Target: an HTH cro/C1-type domain-containing protein from Bacillota.

Target sequence: MANLNYPMLYIARKEKGDTQRKVAQKLGISPQRYQLKESGKAHFTLPEAKILSEMYGMSIDDLFSKNIKVGS

Starting antibody Fv (heavy chain H:, light chain L:, each numbered sequentially): VH: QVQLVQSGAEVKKPGSSVKVSCKASGYTILFITLSWVRQAPGQGLEWMGRIMNIFDTTNYAQKFQGRVTITADKSTSTAYMELSSLRSEDTAVYYCARNYYIVASALAIEYWGQGTTVTVSS VL: QSVLTQPPSASGTPGQRVTISCSGSSSNIGRSDVNWYQQLPGTAPKLLIYDNNKRPRGVPDRFSGSKSGTSASLAISGLQSEDEADYYCAARDIRTNAGVFGGGIKLTVL

Structure prediction before any mutation:
Amino acid sequence: MANLNYPMLYIARKEKGDTQRKVAQKLGISPQRYQLKESGKAHFTLPEAKILSEMYGMSIDDLFSKNIKVGS
Amino acid sequence: QVQLVQSGAEVKKPGSSVKVSCKASGYTILFITLSWVRQAPGQGLEWMGRIMNIFDTTNYAQKFQGRVTITADKSTSTAYMELSSLRSEDTAVYYCARNYYIVASALAIEYWGQGTTVTVSS
Amino acid sequence: QSVLTQPPSASGTPGQRVTISCSGSSSNIGRSDVNWYQQLPGTAPKLLIYDNNKRPRGVPDRFSGSKSGTSASLAISGLQSEDEADYYCAARDIRTNAGVFGGGIKLTVL
Repeated sequence: MANLNYPMLYIARKEKGDTQRKVAQKLGISPQRYQLKESGKAHFTLPEAKILSEMYGMSIDDLFSKNIKVGS
Repeated sequence: QVQLVQSGAEVKKPGSSVKVSCKASGYTILFITLSWVRQAPGQGLEWMGRIMNIFDTTNYAQKFQGRVTITADKSTSTAYMELSSLRSEDTAVYYCARNYYIVASALAIEYWGQGTTVTVSS
Repeated sequence: QSVLTQPPSASGTPGQRVTISCSGSSSNIGRSDVNWYQQLPGTAPKLLIYDNNKRPRGVPDRFSGSKSGTSASLAISGLQSEDEADYYCAARDIRTNAGVFGGGIKLTVL
């Protein structure tokens, strides 16, 4: 199982069928740089987080949640 | 095989409220985002709102903000849409529908309930 | 008034290719994916195209979608009589995260 620092971001990207390369192009960074950010080895900037929030239609809080939320 | 079964037709007076139910058959709604869409007689589709059950969050169209409440009971796999302060122009068929995606917000709506006719007459 | 603009009607004859348009803005079609719905008389809508150009299982490949700028198109090749229906485009408004629909277009065959 992959080490998912941002499981909701991973799920959103995978269910839309987006490659890391496609998302990296949208953010204006290299695919390697994106992979570091998604895995938690580098940080997303606020502008990058806003683009991803718009792209997947989720709040930044939900998209970057560190745990898969189970409804209460 | 997903089915969404909605409650039966209702006739309401202006000023009252209606609560339409939508039961998901054969699965839990925990991982399902549900949209509510209405269609007045002879008119087009109008998006009312959605509930993302995995986050317990709702989003409403501005037109309905303050009048619509969308909830879910995960133990019975049933979602609800309540519309208050009814007027004659709220006469419509109300649909609940399952979004294609679990997490990503989109208007890709895969499975639709049978619809619930609500008639508001004085 | 619908947020997305569609012509009120279109027509074609069996075997023709028809194109149905949908116009929006930079806050919806320009920055989110477009979905298309078919509604036969007296029935609930059915998802026909999602994410601009993808077909759900069971939708024939004679239905295709495309998007350019703030506009989207649904093309139907090899038109058949059962294609007579209302067609709706839909998108997400990125400012409010709300869904928005076009006003629908009645397609008449023959």

All structures and binding effects here are computed estimates that only experiments could confirm.

## Variant 1: H:53

N to L at position H:53 is computed to be unfavorable. H:N53 only grazes G71 of the target (whose residues carry no prefix), and with leucine the antibody cannot be placed reliably. So marginal a contact does not explain the loss.

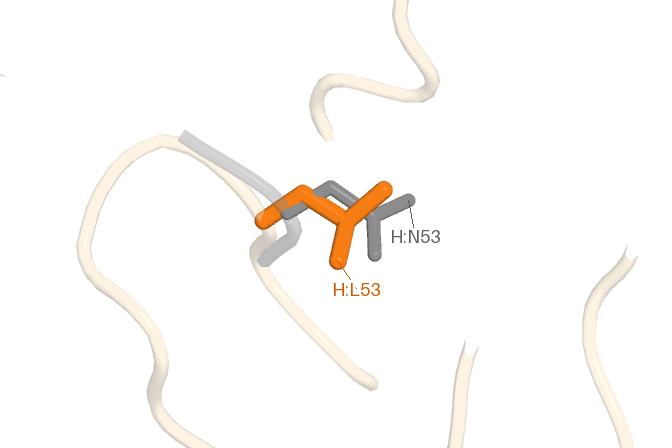
N to L at H:53, overlaid on the parent pose, with the old side chain gray and the new one orange; target residues, blue in close-ups, are too distant to appear. Dashes in these pictures mark polar contacts in a single prediction; some don't hold up in repeat predictions, and the text doesn't count them.

## Variant 2: H:56 and H:100

Together, D to L at position H:56 and Y to L at position H:100 are computed to be favorable. H:D56 just brushes G71 and S72, whereas H:L56 rests against G71. Position H:100 has no consistent target contact before or after. Elsewhere, H:S105 gains a hydrogen bond to the G57 backbone.

Leucine may suit the target's tail because it can lie there without stripping water from a charge, but neither mutation is tested alone. Both enter the parent sequence.

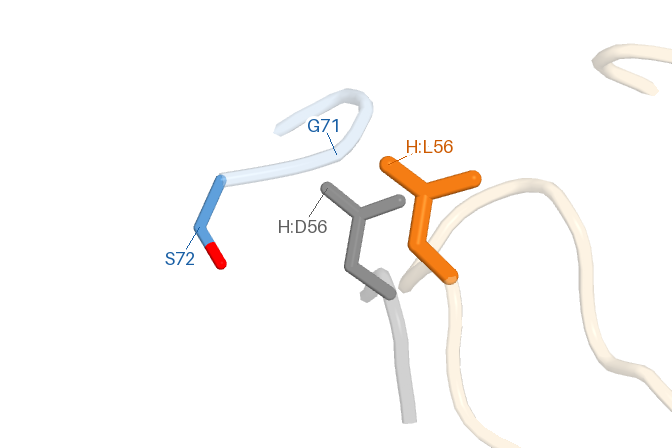
D to L at H:56, with target G71 and S72.

## Variant 3: H:102 and H:105

Pairing I to Q at position H:102 with S to R at position H:105 is computed to be unfavorable. In the parent, the H:I102 backbone hydrogen-bonds to E15, while H:S105 lies against G57 and bonds to the Y56 and G57 backbones. The variant has no dependable pose. Arginine may be too bulky for such a close approach, though the glutamine could also contribute.

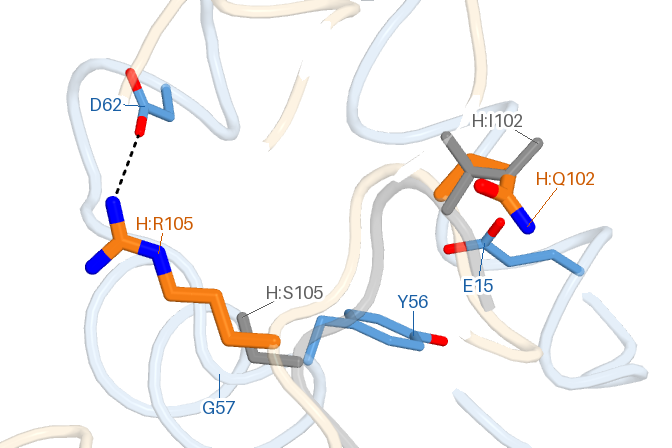
S to R at H:105 and I to Q at H:102, with target E15, Y56, G57 and D62.

## Variant 4: H:55

For F to Y at position H:55, the computed effect is unfavorable. H:F55 sits against M8, M58 and D62. Tyrosine keeps M8 and D62, reaches K69, and hydrogen-bonds to S65 and the D62 and N67 backbones, but leaves M58. The new polar contacts apparently do not repay the lost methionine contact and the cost of desolvating a hydroxyl.

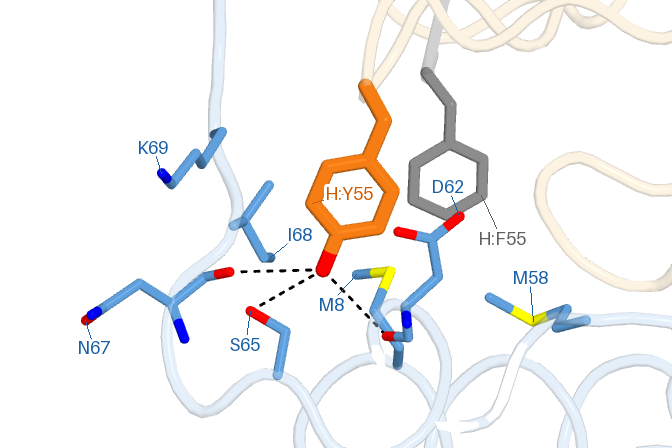
F to Y at H:55, with target M8, M58, D62, S65, N67, I68 and K69.

## Variant 5: L:33

D to S at position L:33 is computed to be strongly unfavorable. L:D33 forms a salt bridge with K16, and the serine variant yields no trustworthy complex. Serine is shorter and uncharged, so the result suggests that K16 needs this carboxylate even with its other partner, L:D51, still present.

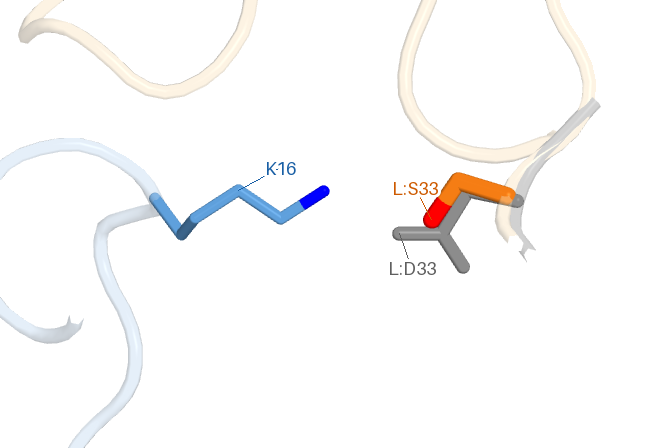
D to S at L:33, overlaid on the parent pose, with target K16.

## Variant 6: H:103 and L:96

V to G at position H:103 with T to S at position L:96 is computed to be roughly neutral. Glycine keeps the backbone hydrogen bond to E15 but gives up valine's contacts with I11, A12 and M58. Neither residue at L:96 engages the target consistently.

The antibody shifts: H:R50 bonds to the G57 backbone, H:M52 meets M58, and H:F55 trades M58 for S65, while H:L30 and H:L56 leave V70 and G71. This rearrangement may offset the missing valine. The parent sequence is retained.

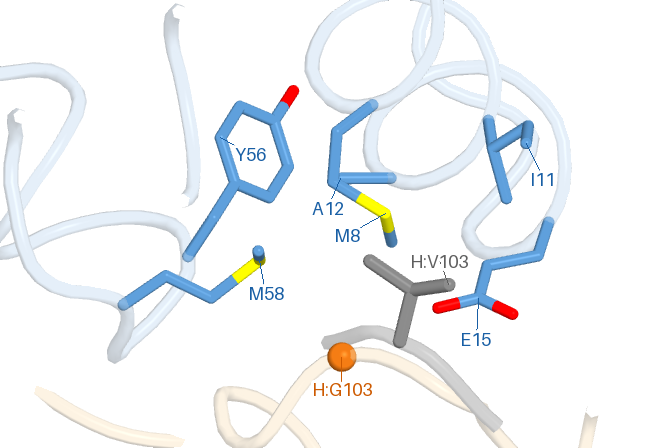
V to G at H:103, with target M8, I11, A12, E15, Y56 and M58.

## Variant 7: H:54 and L:92

Combining I to Y at position H:54 with R to I at position L:92 is computed to be strongly unfavorable. In the parent, H:I54 shares a backbone hydrogen bond with G71, and L:R92 bonds to the E54 and M55 backbones. The variant's placement is uncertain. Isoleucine has no side-chain donor to replace arginine's, and tyrosine may crowd the target's tail, but these effects cannot be separated.

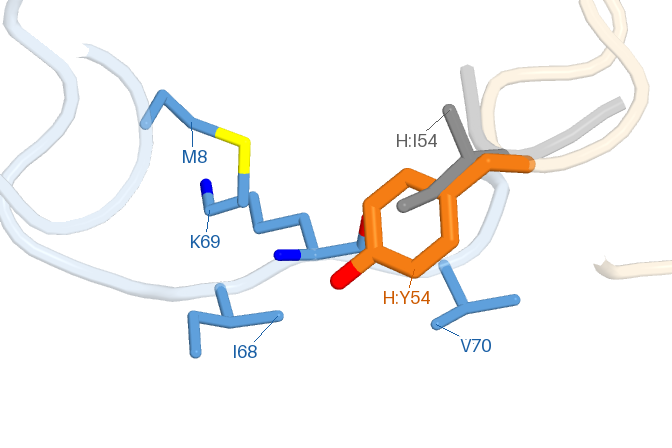
I to Y at H:54, overlaid on the parent pose, with target M8, I68, K69 and V70.

## Variant 8: L:54

The mutation K to T at position L:54 is computed to be unfavorable. L:K54 hydrogen-bonds to the K16 backbone, whereas threonine makes no lasting contact. It is probably too short to span the gap.

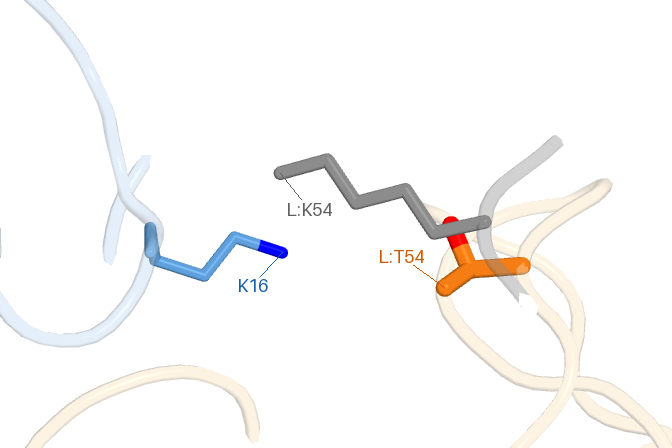
K to T at L:54, with target K16.

## Variant 9: H:103 and L:97

With V to L at position H:103 and N to D at position L:97, the computed result is unfavorable. H:V103 fits against I11, A12 and M58 while its backbone bonds to E15, and L:N97 touches G57. No reliable complex emerges for the variant. Leucine might overfill the valine site, or aspartate might bring an unwelcome charge near the G57 backbone.

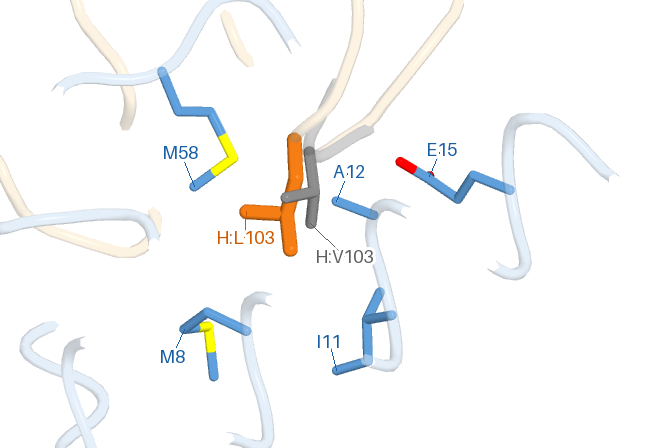
V to L at H:103, with target M8, I11, A12, E15 and M58.

## Variant 10: H:105

S to G at position H:105 is computed to be strongly favorable. Glycine keeps the backbone-to-backbone hydrogen bond with Y56 and drops serine's contacts with G57. Around it, H:A104 reaches A12, H:I54 gains a backbone hydrogen bond with V70, and H:L56 moves from G71 to K69.

Removing the side chain plausibly lets CDR-H3 settle closer, or adopt a backbone shape that serine resists, which would outweigh the lost hydrogen bond. H:G105 joins the parent sequence.

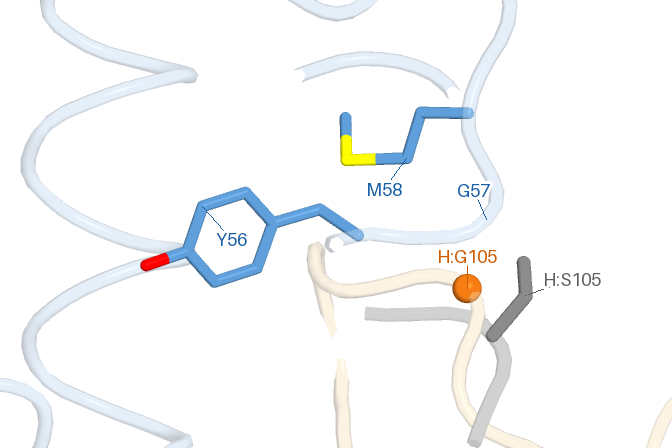
S to G at H:105, with target Y56, G57 and M58.

## Variant 11: H:31 and H:54

F to K at position H:31 plus I to Y at position H:54 is computed to be highly unfavorable. H:F31 only skims V70, while H:I54 nestles against I68 and V70 and pairs with the V70 backbone. The variant cannot be positioned with confidence. Tyrosine may fit this aliphatic stretch poorly, consistent with variant 7, but in both cases another mutation clouds the reading.

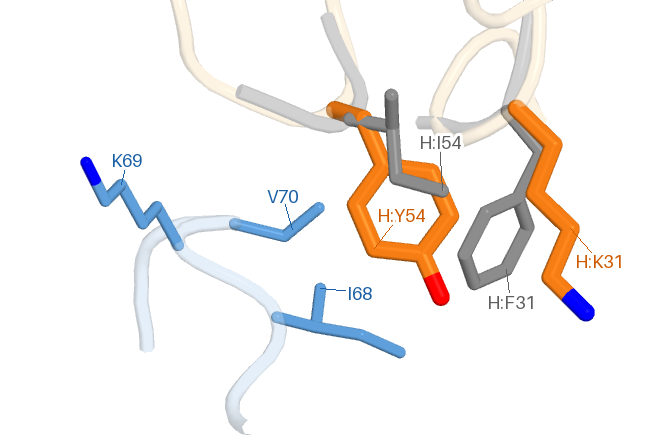
I to Y at H:54 and F to K at H:31, overlaid on the parent pose, with target I68, K69 and V70.

## Variant 12: H:55 and H:104

F to L at position H:55 and A to S at position H:104 together leave computed binding about unchanged. Leucine keeps M8 and D62 and exchanges M58 for S65. Serine retains the E15 and K16 contacts, loses A12 and bonds to the Y56 backbone.

Elsewhere, H:M52 covers M58, H:I54 meets M8 and H:T57 bonds to D62. The H:I54 bond to V70 disappears, as do the contacts of H:L56 with K69 and H:V103 with M8. Gains and losses seem to cancel, and neither mutation is kept.

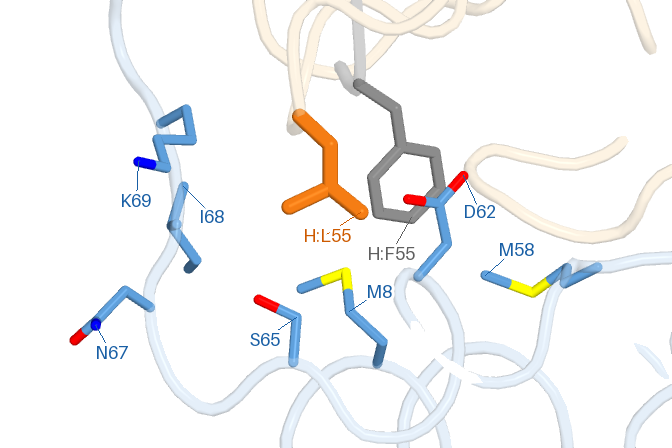
F to L at H:55, with target M8, M58, D62, S65, N67, I68 and K69.

## Variant 13: H:105 and L:31

G to S at position H:105 with R to N at position L:31 is computed to be strongly unfavorable. Serine again touches G57, H:L56 returns from K69 to G71, and H:V103 and H:A104 lose M8 and A12, respectively. The L:R31 salt bridge to E54 gives way to a glancing contact with K26. Reversing variant 10 could account for a large loss by itself, so the salt bridge's share is unknown.

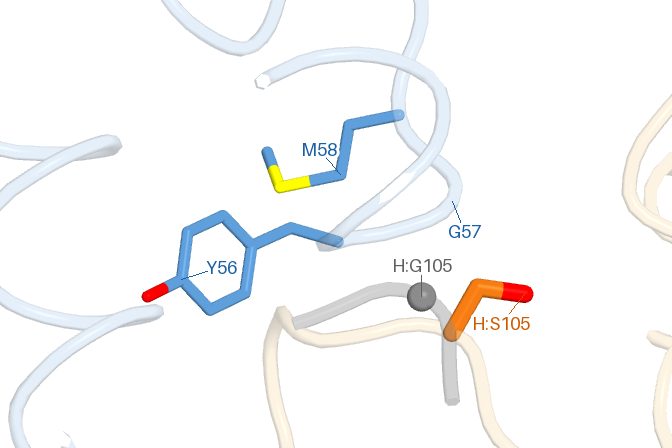
G to S at H:105, with target Y56, G57 and M58.

## Variant 14: H:101

Changing Y to R at position H:101 is computed to be very unfavorable. Like tyrosine, arginine lies along E15 and K16, and it adds a hydrogen bond to the E15 backbone. It also puts a positive charge close to K16, and repulsion probably outweighs that bond. H:A106 loses K16, H:L56 loses K69, and the H:I54 backbone bond to V70 breaks.

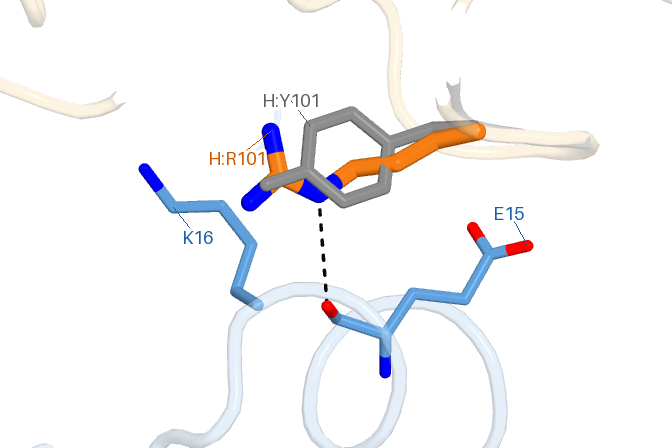
Y to R at H:101, with target E15 and K16.

## Variant 15: H:102 and L:92

For I to V at position H:102 combined with R to H at position L:92, the computed effect is strongly unfavorable. H:I102 bonds to E15 through its backbone, while L:R92 bonds to the E54 backbone and leans on G57. The variant's binding mode is unresolved. Valine could preserve a backbone bond, making histidine's shorter reach the likelier cause, though this pair cannot establish it.

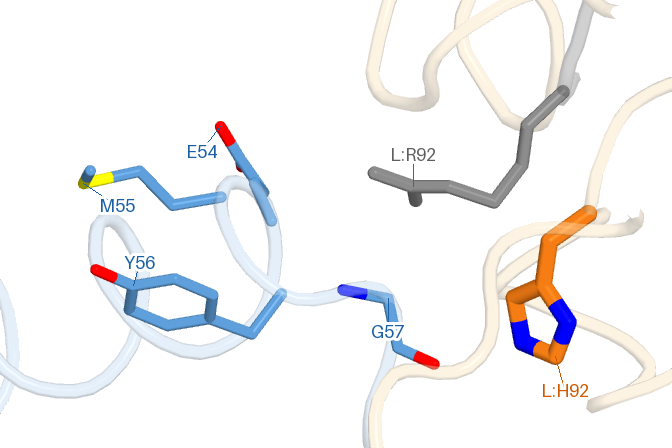
R to H at L:92, with target E54, M55, Y56 and G57.

## Variant 16: L:92

On its own, R to S at position L:92 is computed to be strongly unfavorable. Serine loses the E54 backbone bond and scarcely reaches G57. The antibody reorients, bringing H:M52 onto M8 and moving H:F55 from M58 to I11 and I68, while V70 loses its H:L30 contact and its backbone bond with H:I54. The arginine therefore seems to help set the whole pose.

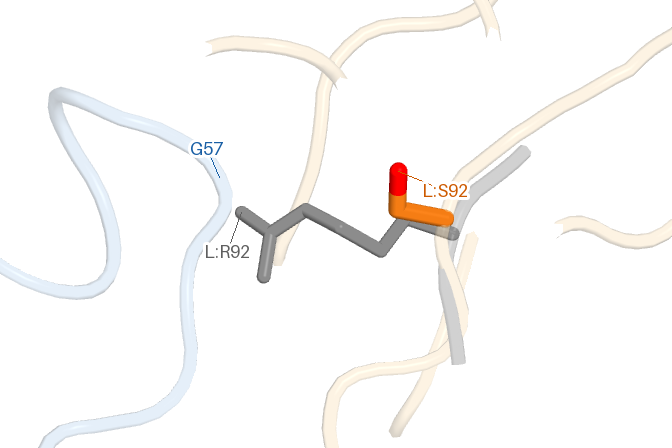
R to S at L:92, with the parent overlaid on the variant pose and target G57 drawn.

## Variant 17: L:92

R to K at position L:92 is computed to be highly unfavorable. Where arginine engages the E54 backbone and G57, lysine gives no credible pose. Positive charge alone appears insufficient: the site probably needs the reach and hydrogen-bond geometry of the flat guanidinium group.

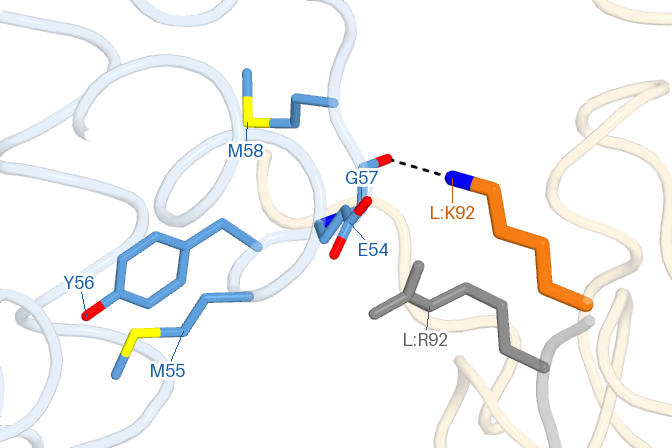
R to K at L:92, with target E54, M55, Y56, G57 and M58.

## Variant 18: H:101

The mutation Y to D at position H:101 is computed to be strongly unfavorable. H:Y101 covers E15 and K16, and the aspartate variant cannot be placed reliably. Aspartate offers little contact surface and may be repelled by E15. Together with variant 14, this suggests that the adjacent opposite charges are better covered by a neutral ring than by either charge.

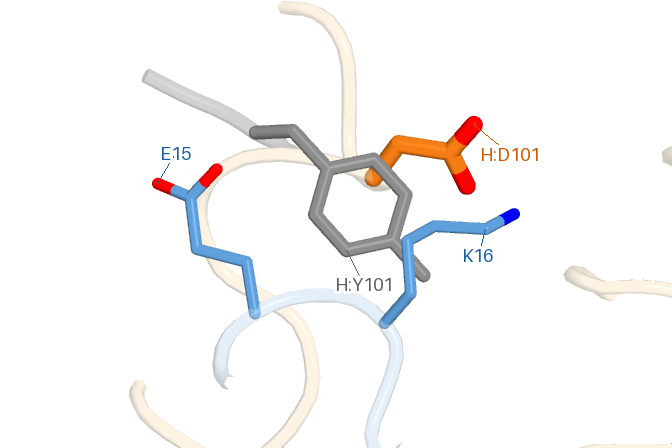
Y to D at H:101, overlaid on the parent pose, with target E15 and K16.

## Final sequence

The best design is variant 10, computed to be far more favorable than the start. It carries D to L at position H:56, Y to L at position H:100 and S to G at position H:105, and its interface is predicted with confidence.

Final Fv: VH: QVQLVQSGAEVKKPGSSVKVSCKASGYTILFITLSWVRQAPGQGLEWMGRIMNIFLTTNYAQKFQGRVTITADKSTSTAYMELSSLRSEDTAVYYCARNLYIVAGALAIEYWGQGTTVTVSS VL: QSVLTQPPSASGTPGQRVTISCSGSSSNIGRSDVNWYQQLPGTAPKLLIYDNNKRPRGVPDRFSGSKSGTSASLAISGLQSEDEADYYCAARDIRTNAGVFGGGIKLTVL

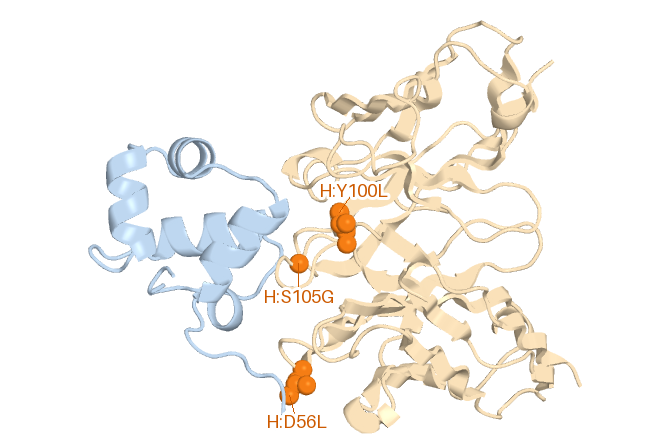
The final complex, with the target pale blue, the binder pale orange and side chains that differ from the start as orange spheres.

## What the predictions favor

Around E15 and K16, the predictions favor a neutral aromatic at H:101, with the backbone of H:102 to H:104 bonding to E15. K16 pairs with acidic residues at L:33 and L:51 (the latter untested), and its backbone takes a long donor at L:54. Near E54 to G57, they favor arginine at L:92 and glycine at H:105.

The nonpolar surface of M8, M58 and the I68 to V70 stretch is best met by hydrophobic residues at H:54 to H:56. There is some latitude, since leucine at H:55 and glycine at H:103 are each tolerated within a double mutant.

The predictions argue against a charge at H:101, a hydroxyl on the H:55 ring, removing the L:33 carboxylate, shortening L:54 or replacing L:R92, even with lysine. Extra bulk at H:54 or H:103 is suspect, though tested only alongside other mutations. Added hydrogen bonds do not guarantee better predicted binding: on this target, close fit and compatible charge appear to matter more.